The target was the surface antigen domain-containing protein from Alphaproteobacteria.

Target sequence: MKPLAVTAFVFAAMVGFGTGSHAKPLSRIIAEMGLSPADFNVVNATADSMLENGAPPVGTERNWTSQDSGSKGTIRVRDVRDNCVHFQHLIQPEGTEQVREVRTRRCQDAGGAWILTP

Starting minibinder sequence: MSLEERIIEALAEALLEQSEKFKSAVKGIKSSGRPAETAINNSSQLIAEFVPDEEFEEFIDRLIRRAKERGVTEEELKEVLRRIRELKAAQ

The predicted pose of the binder on its target:
């Protein structure tokens, strides 16, 4: 059996189920942060600045404040592996003493963009 | 105005039309000074997280319309739409 298989083998794989039984959904991770859309954007901008020149050293830390809500927080790099940066977020909403801790990661795609990844 | 900038304007308009809760986030995205690709990605994350499930397809239709008004075809918007849908599905 010798078809000209080279021309027939270029099929994109069918998009399968994206559900890993061990992965926390991104929406739950973001919900744990408890941020408004504006505050979530401040956090994203802060993380982007930390990644501007590539993966930063472990221990790199940046603080942020939101003028919109008065919330504040810290983003710290906890690990860098597999083209991903693992962040620890400590978030304090305005008017509370409670601090939330949330872990996220951003992984670099083929185009070099750092994508918030479950 | 570049393709990416026109896409960002379409995203911004669609978000503002969706809800006033996006007003400050949209202002921040447009004024951040970050690469356009980053602004598009951050907007995509906002859409996936904060546009309610039952309103999502209407939002997508509106985004396509606002992009078309700015000379962005659905084909040119294809990668952005794919990413938004992937982020939504990962929830």
């Amino acid at each position: 059996m010798k078809p000209l298989a080279v021309t027939a083998f270029v099929f994109a794989a069918m998009v399968g189920f994206g559900t890993g039984s061990h992965a926390k959904p991104l929406s739950r991770i973001i919900a744990e942060m408890g941020l408004s859309p504006a505050d979530f954007n401040v956090v994203n901008a802060t993380a982007d600045s930390m990644l501007e020149n590539g993966a930063p050293p472990v221990g790199t830390e940046r603080n942020w404040t939101s003028q919109d809500s008065g919330s504040k927080g810290t983003i710290r790099v906890r690990d860098v592996r597999d083209n991903c940066v693992h962040f620890q977020h400590l978030i304090q909403p305005e008017g509370t003493e409670q601090v939330r801790e949330v872990r996220t990661r951003r992984c670099q795609d083929a185009g070099g963009a750092w994508i918030l990844t479950p | 105005m570049s393709l990416e900038e026109r896409i960002i304007e379409a995203l911004a308009e669609a978000l503002l039309e969706q809800s006033e809760k996006f007003k400050s986030a949209v202002k921040g995205i447009k004024s951040s000074g970050r690469p356009a690709e980053t602004a598009i990605n951050n907007s995509s994350q906002l859409i996936a997280e904060f546009v309610p499930d039952e309103e999502f397809e209407e939002f997508i239709d509106r985004l396509i319309r606002r992009a078309k008004e700015r000379g962005v075809t659905e084909e040119e918007l294809k990668e952005v739409l794919r990413r938004i849908r992937e982020l939504k599905a990962a929830q």

All structures and outcomes described here were computed predictions, and none was tested by experiment.

## Variant 1: S24D

With S24D, predicted affinity for the target worsened. In the starting design, S24 on binder helix 2 formed a hydrogen bond with target D68. The variant could not be placed reliably on the target, but aspartate would have set one negative charge beside another, making repulsion a plausible cause. The starting design remained the current lead.

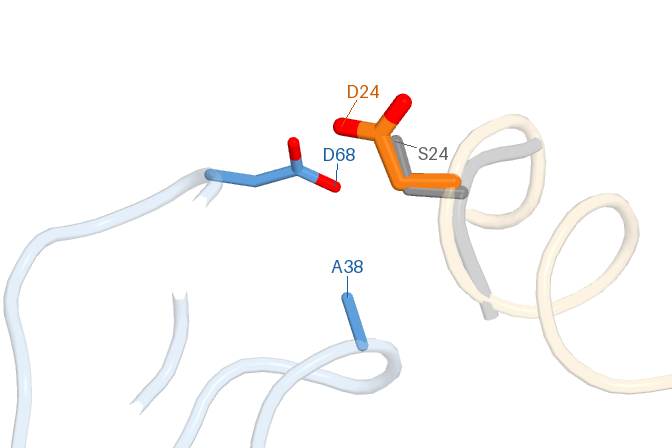
Binder substitution S24D near target A38 and D68, with the old side chain in gray, the new one in orange and target residues in blue. In every panel, a dashed line is a polar contact in that particular model; a bond that most other predictions lack is treated as absent in the text.

## Variant 2: N41S

Taken alone, N41S was predicted to leave binding about as tight as in the current lead. N41 on binder helix 3 only grazed target W114 and I115, which suggested that a shorter side chain had little to lose. The position of the serine against the target was uncertain, and the substitution was not kept.

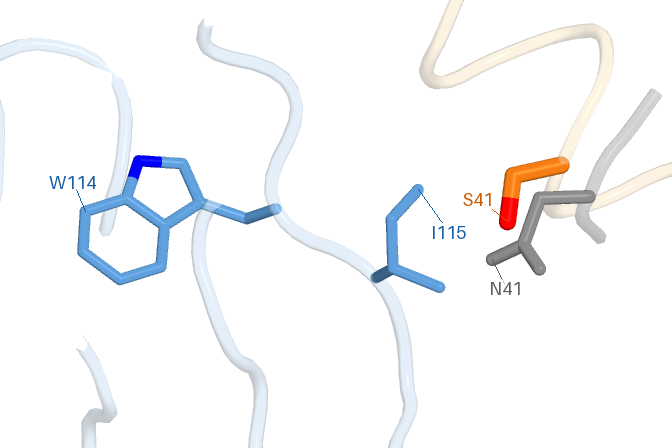
Binder substitution N41S beside target W114 and I115.

## Variant 3: R34K

Swapping in R34K gave a weaker predicted binder. R34, in a binder loop, made only marginal contact with target A45 and D48, and the lysine variant had no dependable binding geometry. Arginine's longer reach and greater capacity for hydrogen bonding may have mattered, although such faint contacts did not explain the loss. Arginine was retained.

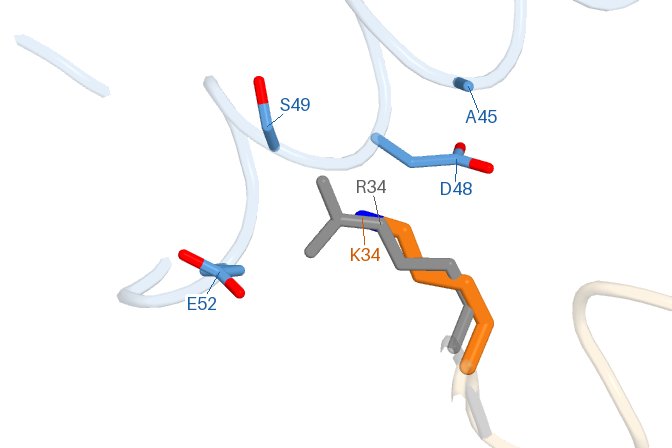
Binder substitution R34K with target A45, D48, S49 and E52.

## Variant 4: S24W/N41F/L46I

The S24W/N41F/L46I variant appeared, as modelled, to bind less strongly than the current lead. It removed the serine that bonded to target D68, introduced a ring near target W114 and I115, and reshaped the helix 3 leucine that rested on target P37 and F40. The new contacts could not be established, and no single substitution could be blamed. All were dropped.

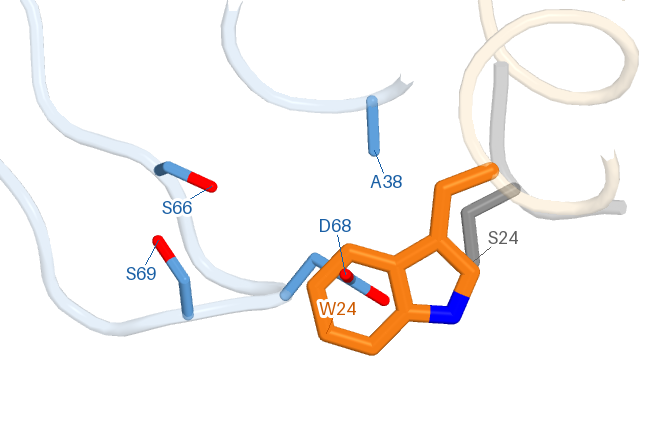
Binder substitution S24W, with the variant overlaid on the earlier design's pose, near target A38, S66, D68 and S69.

## Variant 5: F22L

Computed affinity fell with F22L. F22 on binder helix 2 had lain against target P37, whereas the leucine variant was not positioned with confidence. Aromatic rings often pair well with proline, so leucine may have offered a poorer surface. Phenylalanine stayed.

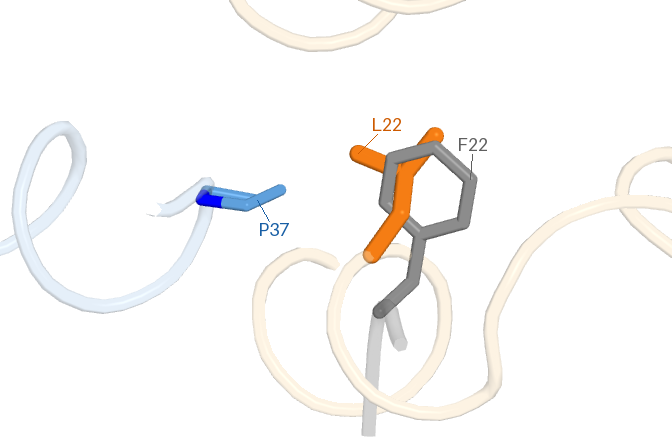
Binder substitution F22L next to target P37.

## Variant 6: E37R/E49F/T73S

Taken together, E37R/E49F/T73S produced a variant expected to bind far more tightly than the current lead. On binder helix 3, E37 had only brushed target A113, while R37 formed a salt bridge with target D109. On the same helix, E49 had contacted target I30, while F49 spread across target L26, S27, I30 and F40. Binder loop position 73 had no persistent target contact with either side chain.

The binder also shifted on the target, and its N42 lost a hydrogen bond to target D48. Both the new charge pair and the replacement of a carboxylate by a ring on a largely hydrophobic patch could have helped, but their effects were not separated. This variant became the current lead.

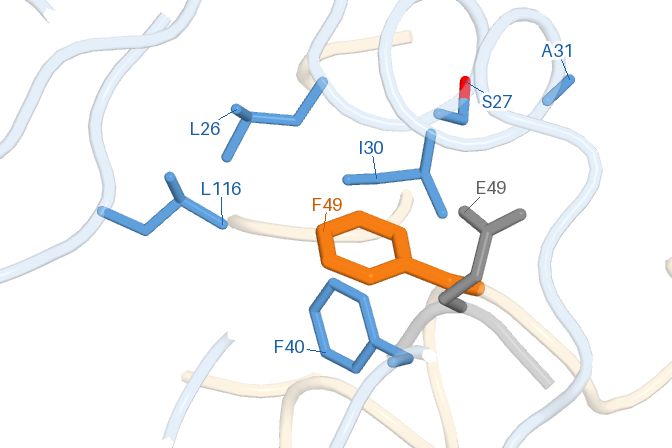
Binder substitution E49F among target L26, S27, I30, A31, F40 and L116.

## Variant 7: T38N

Introducing T38N made the design a much stronger predicted binder. T38 on binder helix 3 had scarcely reached target D48, whereas asparagine sat against it. Binder N42 regained its hydrogen bond to that aspartate, although binder R34 lost a salt bridge to it. Binder R37 and R83 also gained packing against target A113 and I115, respectively. The benefit may have come from this wider adjustment as well as from the amide itself. The substitution was carried forward.

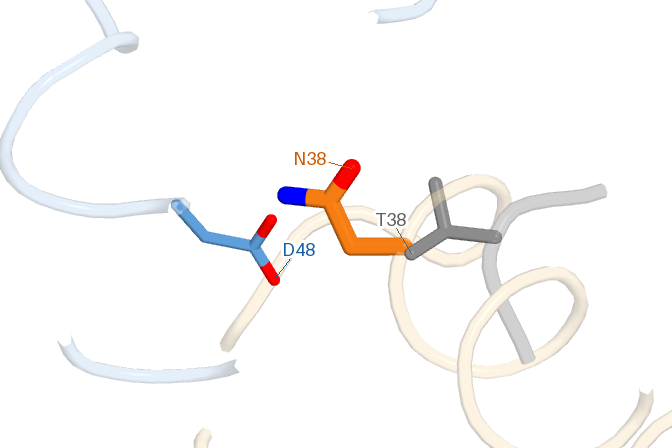
Binder substitution T38N beside target D48.

## Variant 8: A25P/R34Y/F50Y

In the prediction, A25P/R34Y/F50Y seemed to bind far less strongly than the current lead. Binder A25 had touched target P37 and made a backbone hydrogen bond to target N41. Binder R34 had bonded to the backbone of target A45, contacted target S49 and formed a salt bridge with target E52. Binder F50 had covered target S36, P37 and F40.

No reliable arrangement emerged for the variant. Proline could have distorted helix 2, tyrosine at 34 removed a positive charge, and tyrosine at 50 added a hydroxyl near a mostly nonpolar surface. Their individual costs were unknown, and none was kept.

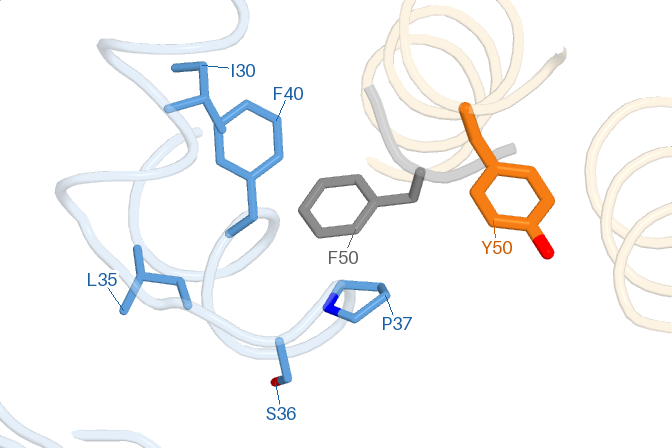
Binder substitution F50Y, with the variant overlaid on the earlier design's pose, near target I30, L35, S36, P37 and F40.

## Variant 9: A39K

Predicted affinity improved with A39K. Neither alanine nor lysine at this position on binder helix 3 made lasting contact with the target, although binder R34 gained packing against target D48. Added positive charge may have suited the acidic target surface around D48 and E52, but direct contacts did not account for the gain. The variant became the current lead.

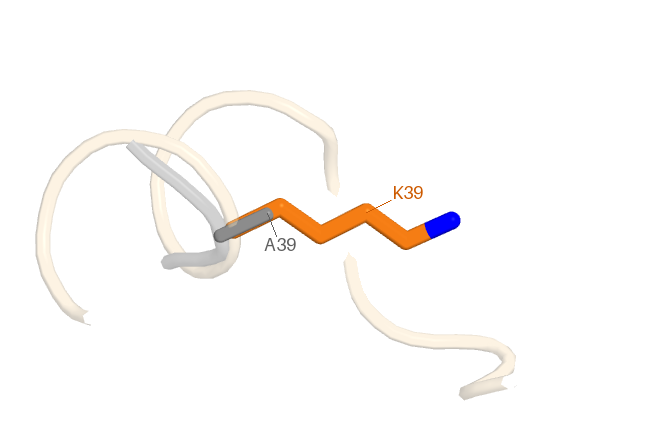
Binder substitution A39K, with no target residue close enough to be drawn.

## Variant 10: F22Y

On its own, F22Y was expected to loosen binding relative to the current lead. Tyrosine on binder helix 2 met target P37 just as phenylalanine had, so the contacts left the decline unexplained. Together with F22L, the result suggested a preference for an aromatic ring without a polar group. The substitution was discarded.

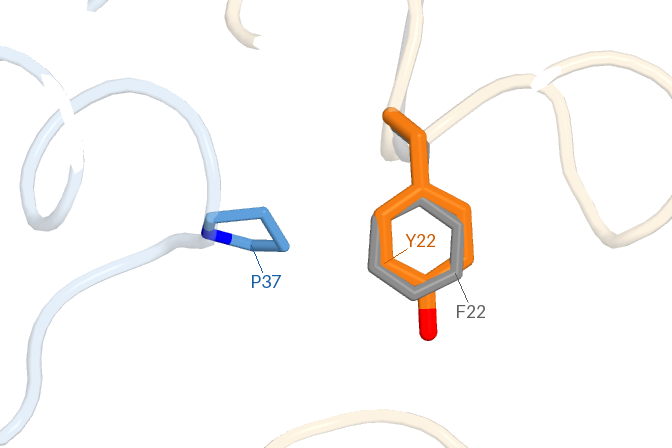
Binder substitution F22Y next to target P37.

## Variant 11: S24T

Swapping in S24T left an about equally good predicted binder. Threonine preserved the serine's hydrogen bond to target D68 and added packing against target A38 and D68. Unlike the aspartate tried earlier, it supplied a neutral hydroxyl, which may have been what mattered here. The extra packing brought no evident advantage, and serine was kept.

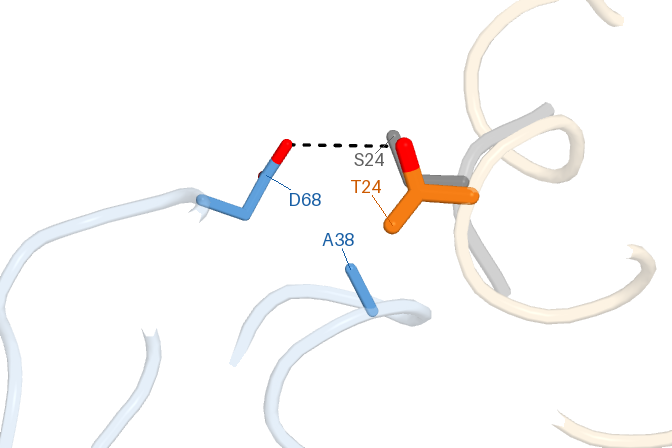
Binder substitution S24T with target A38 and D68.

## Variant 12: N38T

The N38T reversion appeared in the model to bind about as strongly as the current lead. Binder N38 had both packed against and hydrogen-bonded to target D48, which threonine hardly touched. Elsewhere, binder R37 gained a salt bridge with target D109, and binder R83 lost its packing against target I115. Binder A90 exchanged its backbone hydrogen bond and packing with target L26 for contact with target P25.

The result contrasted with the large predicted gain from T38N before K39 was present. The lysine or the rearranged contacts may have compensated, so the value of asparagine seemed to depend on its surroundings. N38 remained in the current lead.

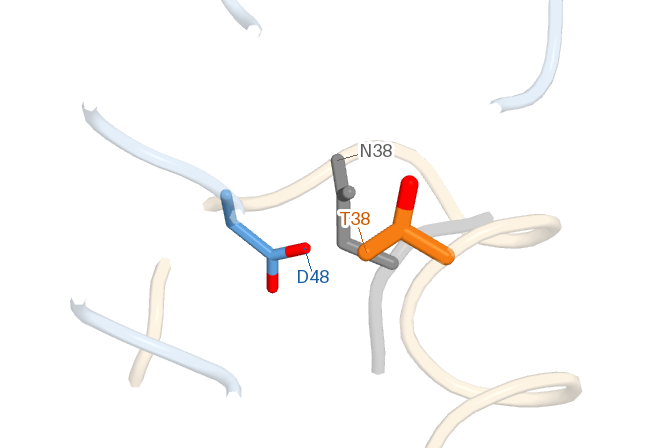
Binder substitution N38T beside target D48.

## Variant 13: F50W

Modelled affinity declined with F50W. The tryptophan on binder helix 3 kept the phenylalanine's contacts with target P37 and F40, but reached target I30 in place of S36. Binder K21 lost its packing against target P37, as did binder F49 against target S27. The larger ring may have disturbed the fit of its neighbours, and it was not adopted.

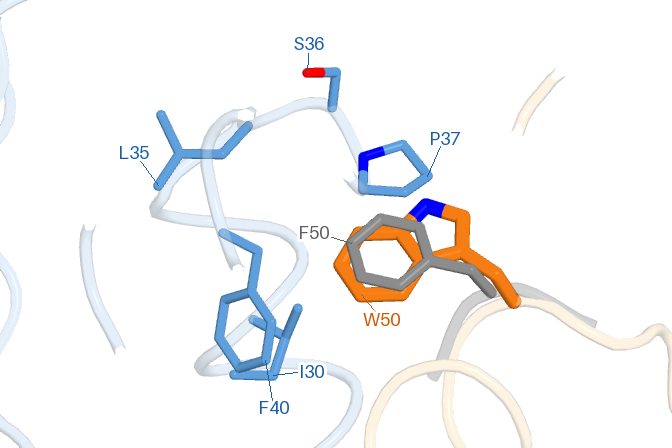
Binder substitution F50W among target I30, L35, S36, P37 and F40.

## Variant 14: I29A

By itself, I29A gave a variant predicted to bind far less tightly than the current lead. I29 on binder helix 2 had pressed against target N41, which alanine almost failed to reach. The size of the loss suggested that isoleucine's bulk filled an important space at the interface, and perhaps supported the binder's own fold as well. Isoleucine was retained.

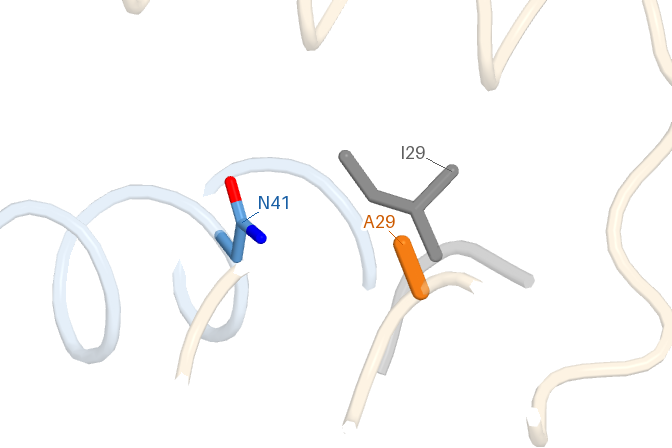
Binder substitution I29A near target N41.

## Variant 15: F50L

Introducing F50L left a much weaker predicted binder. It removed the ring that covered target S36, P37 and F40, and the variant's placement became uncertain. Since both the smaller leucine and the larger tryptophan fared worse, this surface probably suited the size and flat shape of phenylalanine. The current lead was unchanged.

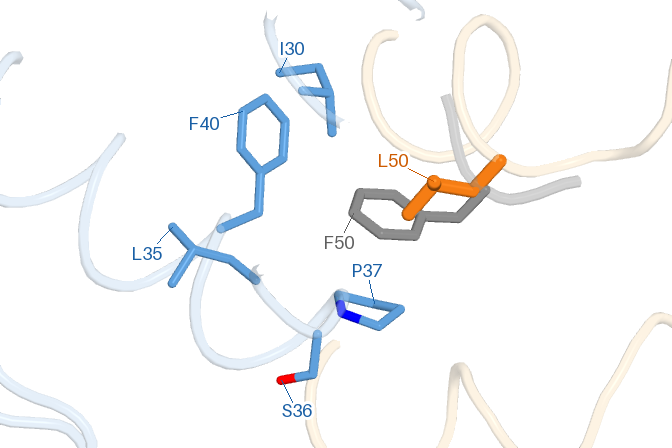
Binder substitution F50L among target I30, L35, S36, P37 and F40.

## Variant 16: L46A

As computed, the L46A variant seemed to bind far less strongly than the current lead. L46 on binder helix 3 had leaned on target P37, whereas alanine made no sustained target contact. On binder helix 5, R83 and A90 also lost packing against target I115 and L26, respectively. Shortening the leucine may have opened a gap in the hydrophobic centre and loosened the interface farther away. Leucine stayed.

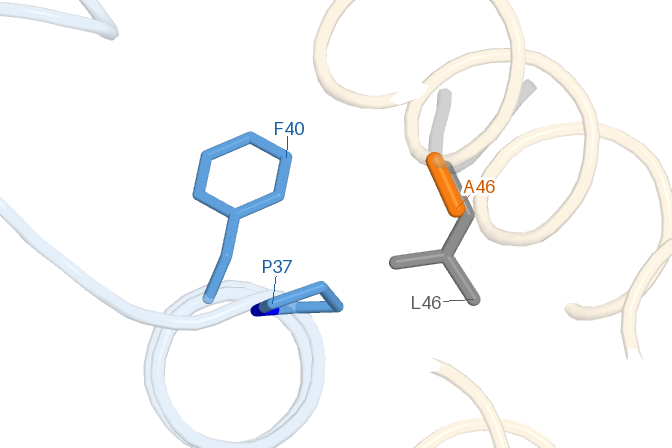
Binder substitution L46A near target P37 and F40.

## Variant 17: S24R/A25Y/A90K

With S24R/A25Y/A90K, predicted affinity dropped sharply. Binder R24 replaced the serine's hydrogen bond to target D68 with a salt bridge and lay against target A38 and D68. Binder Y25 contacted target N41, where alanine had contacted target P37. Binder K90 only skimmed target P25, having lost the alanine's packing and backbone hydrogen bond with target L26.

Elsewhere, binder R34 traded packing against target D48 for a salt bridge, and binder N42 moved its hydrogen bond from target D48 to target N41. Binder L46 gained contact with target F40, while binder I29 lost its packing against target N41. Large side chains at formerly small positions may have unseated the binder despite the new salt bridges, but no substitution was tested separately. The variant was set aside.

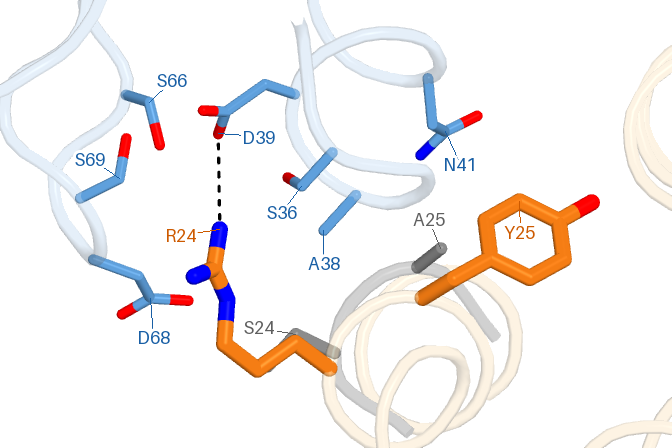
Binder substitutions S24R/A25Y with target S36, A38, D39, N41, S66, D68 and S69.

## Final design

The best design overall was variant 9, which carried E37R/T38N/A39K/E49F/T73S. It was predicted to bind far better than the starting design, and its interface was modelled with confidence.

Final sequence: MSLEERIIEALAEALLEQSEKFKSAVKGIKSSGRPARNKINNSSQLIAFFVPDEEFEEFIDRLIRRAKERGVSEEELKEVLRRIRELKAAQ

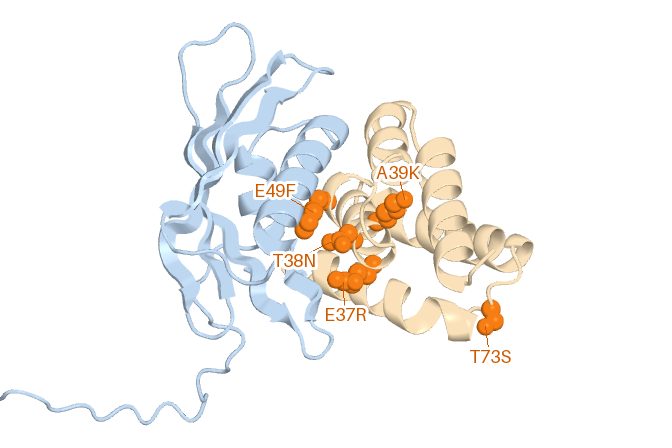
The whole final complex, with the target in pale blue, the binder in pale orange and the side chains that differ from the start as orange spheres.

## What the predictions favored

The predictions favored a closely fitted hydrophobic centre over target L26, I30, P37 and F40. On the binder, this meant phenylalanine at 22 and 50 and leucine at 46, with isoleucine at 29 against target N41. Binder F49 extended the nonpolar coverage, although it was tested only alongside R37 and S73.

Around this centre, the favored binder offered a small hydroxyl side chain at 24 to target D68, and arginine at 34 to target D48 and E52. Binder N38 and N42 bonded to target D48, though threonine served about as well at 38 once the beneficial, noncontacting K39 was present. The final interface also paired binder Q45 with target N44, binder R83 with target D109, and the backbone of binder A90 with target L26, but none of these positions was varied alone.

The predictions disfavored aspartate at binder position 24, lysine at 34, trimming I29 or L46 to alanine, and every tested replacement of F22 or F50. Combinations that put proline at 25 or bulky side chains at 24, 25 or 90 also fared poorly, even when they added salt bridges.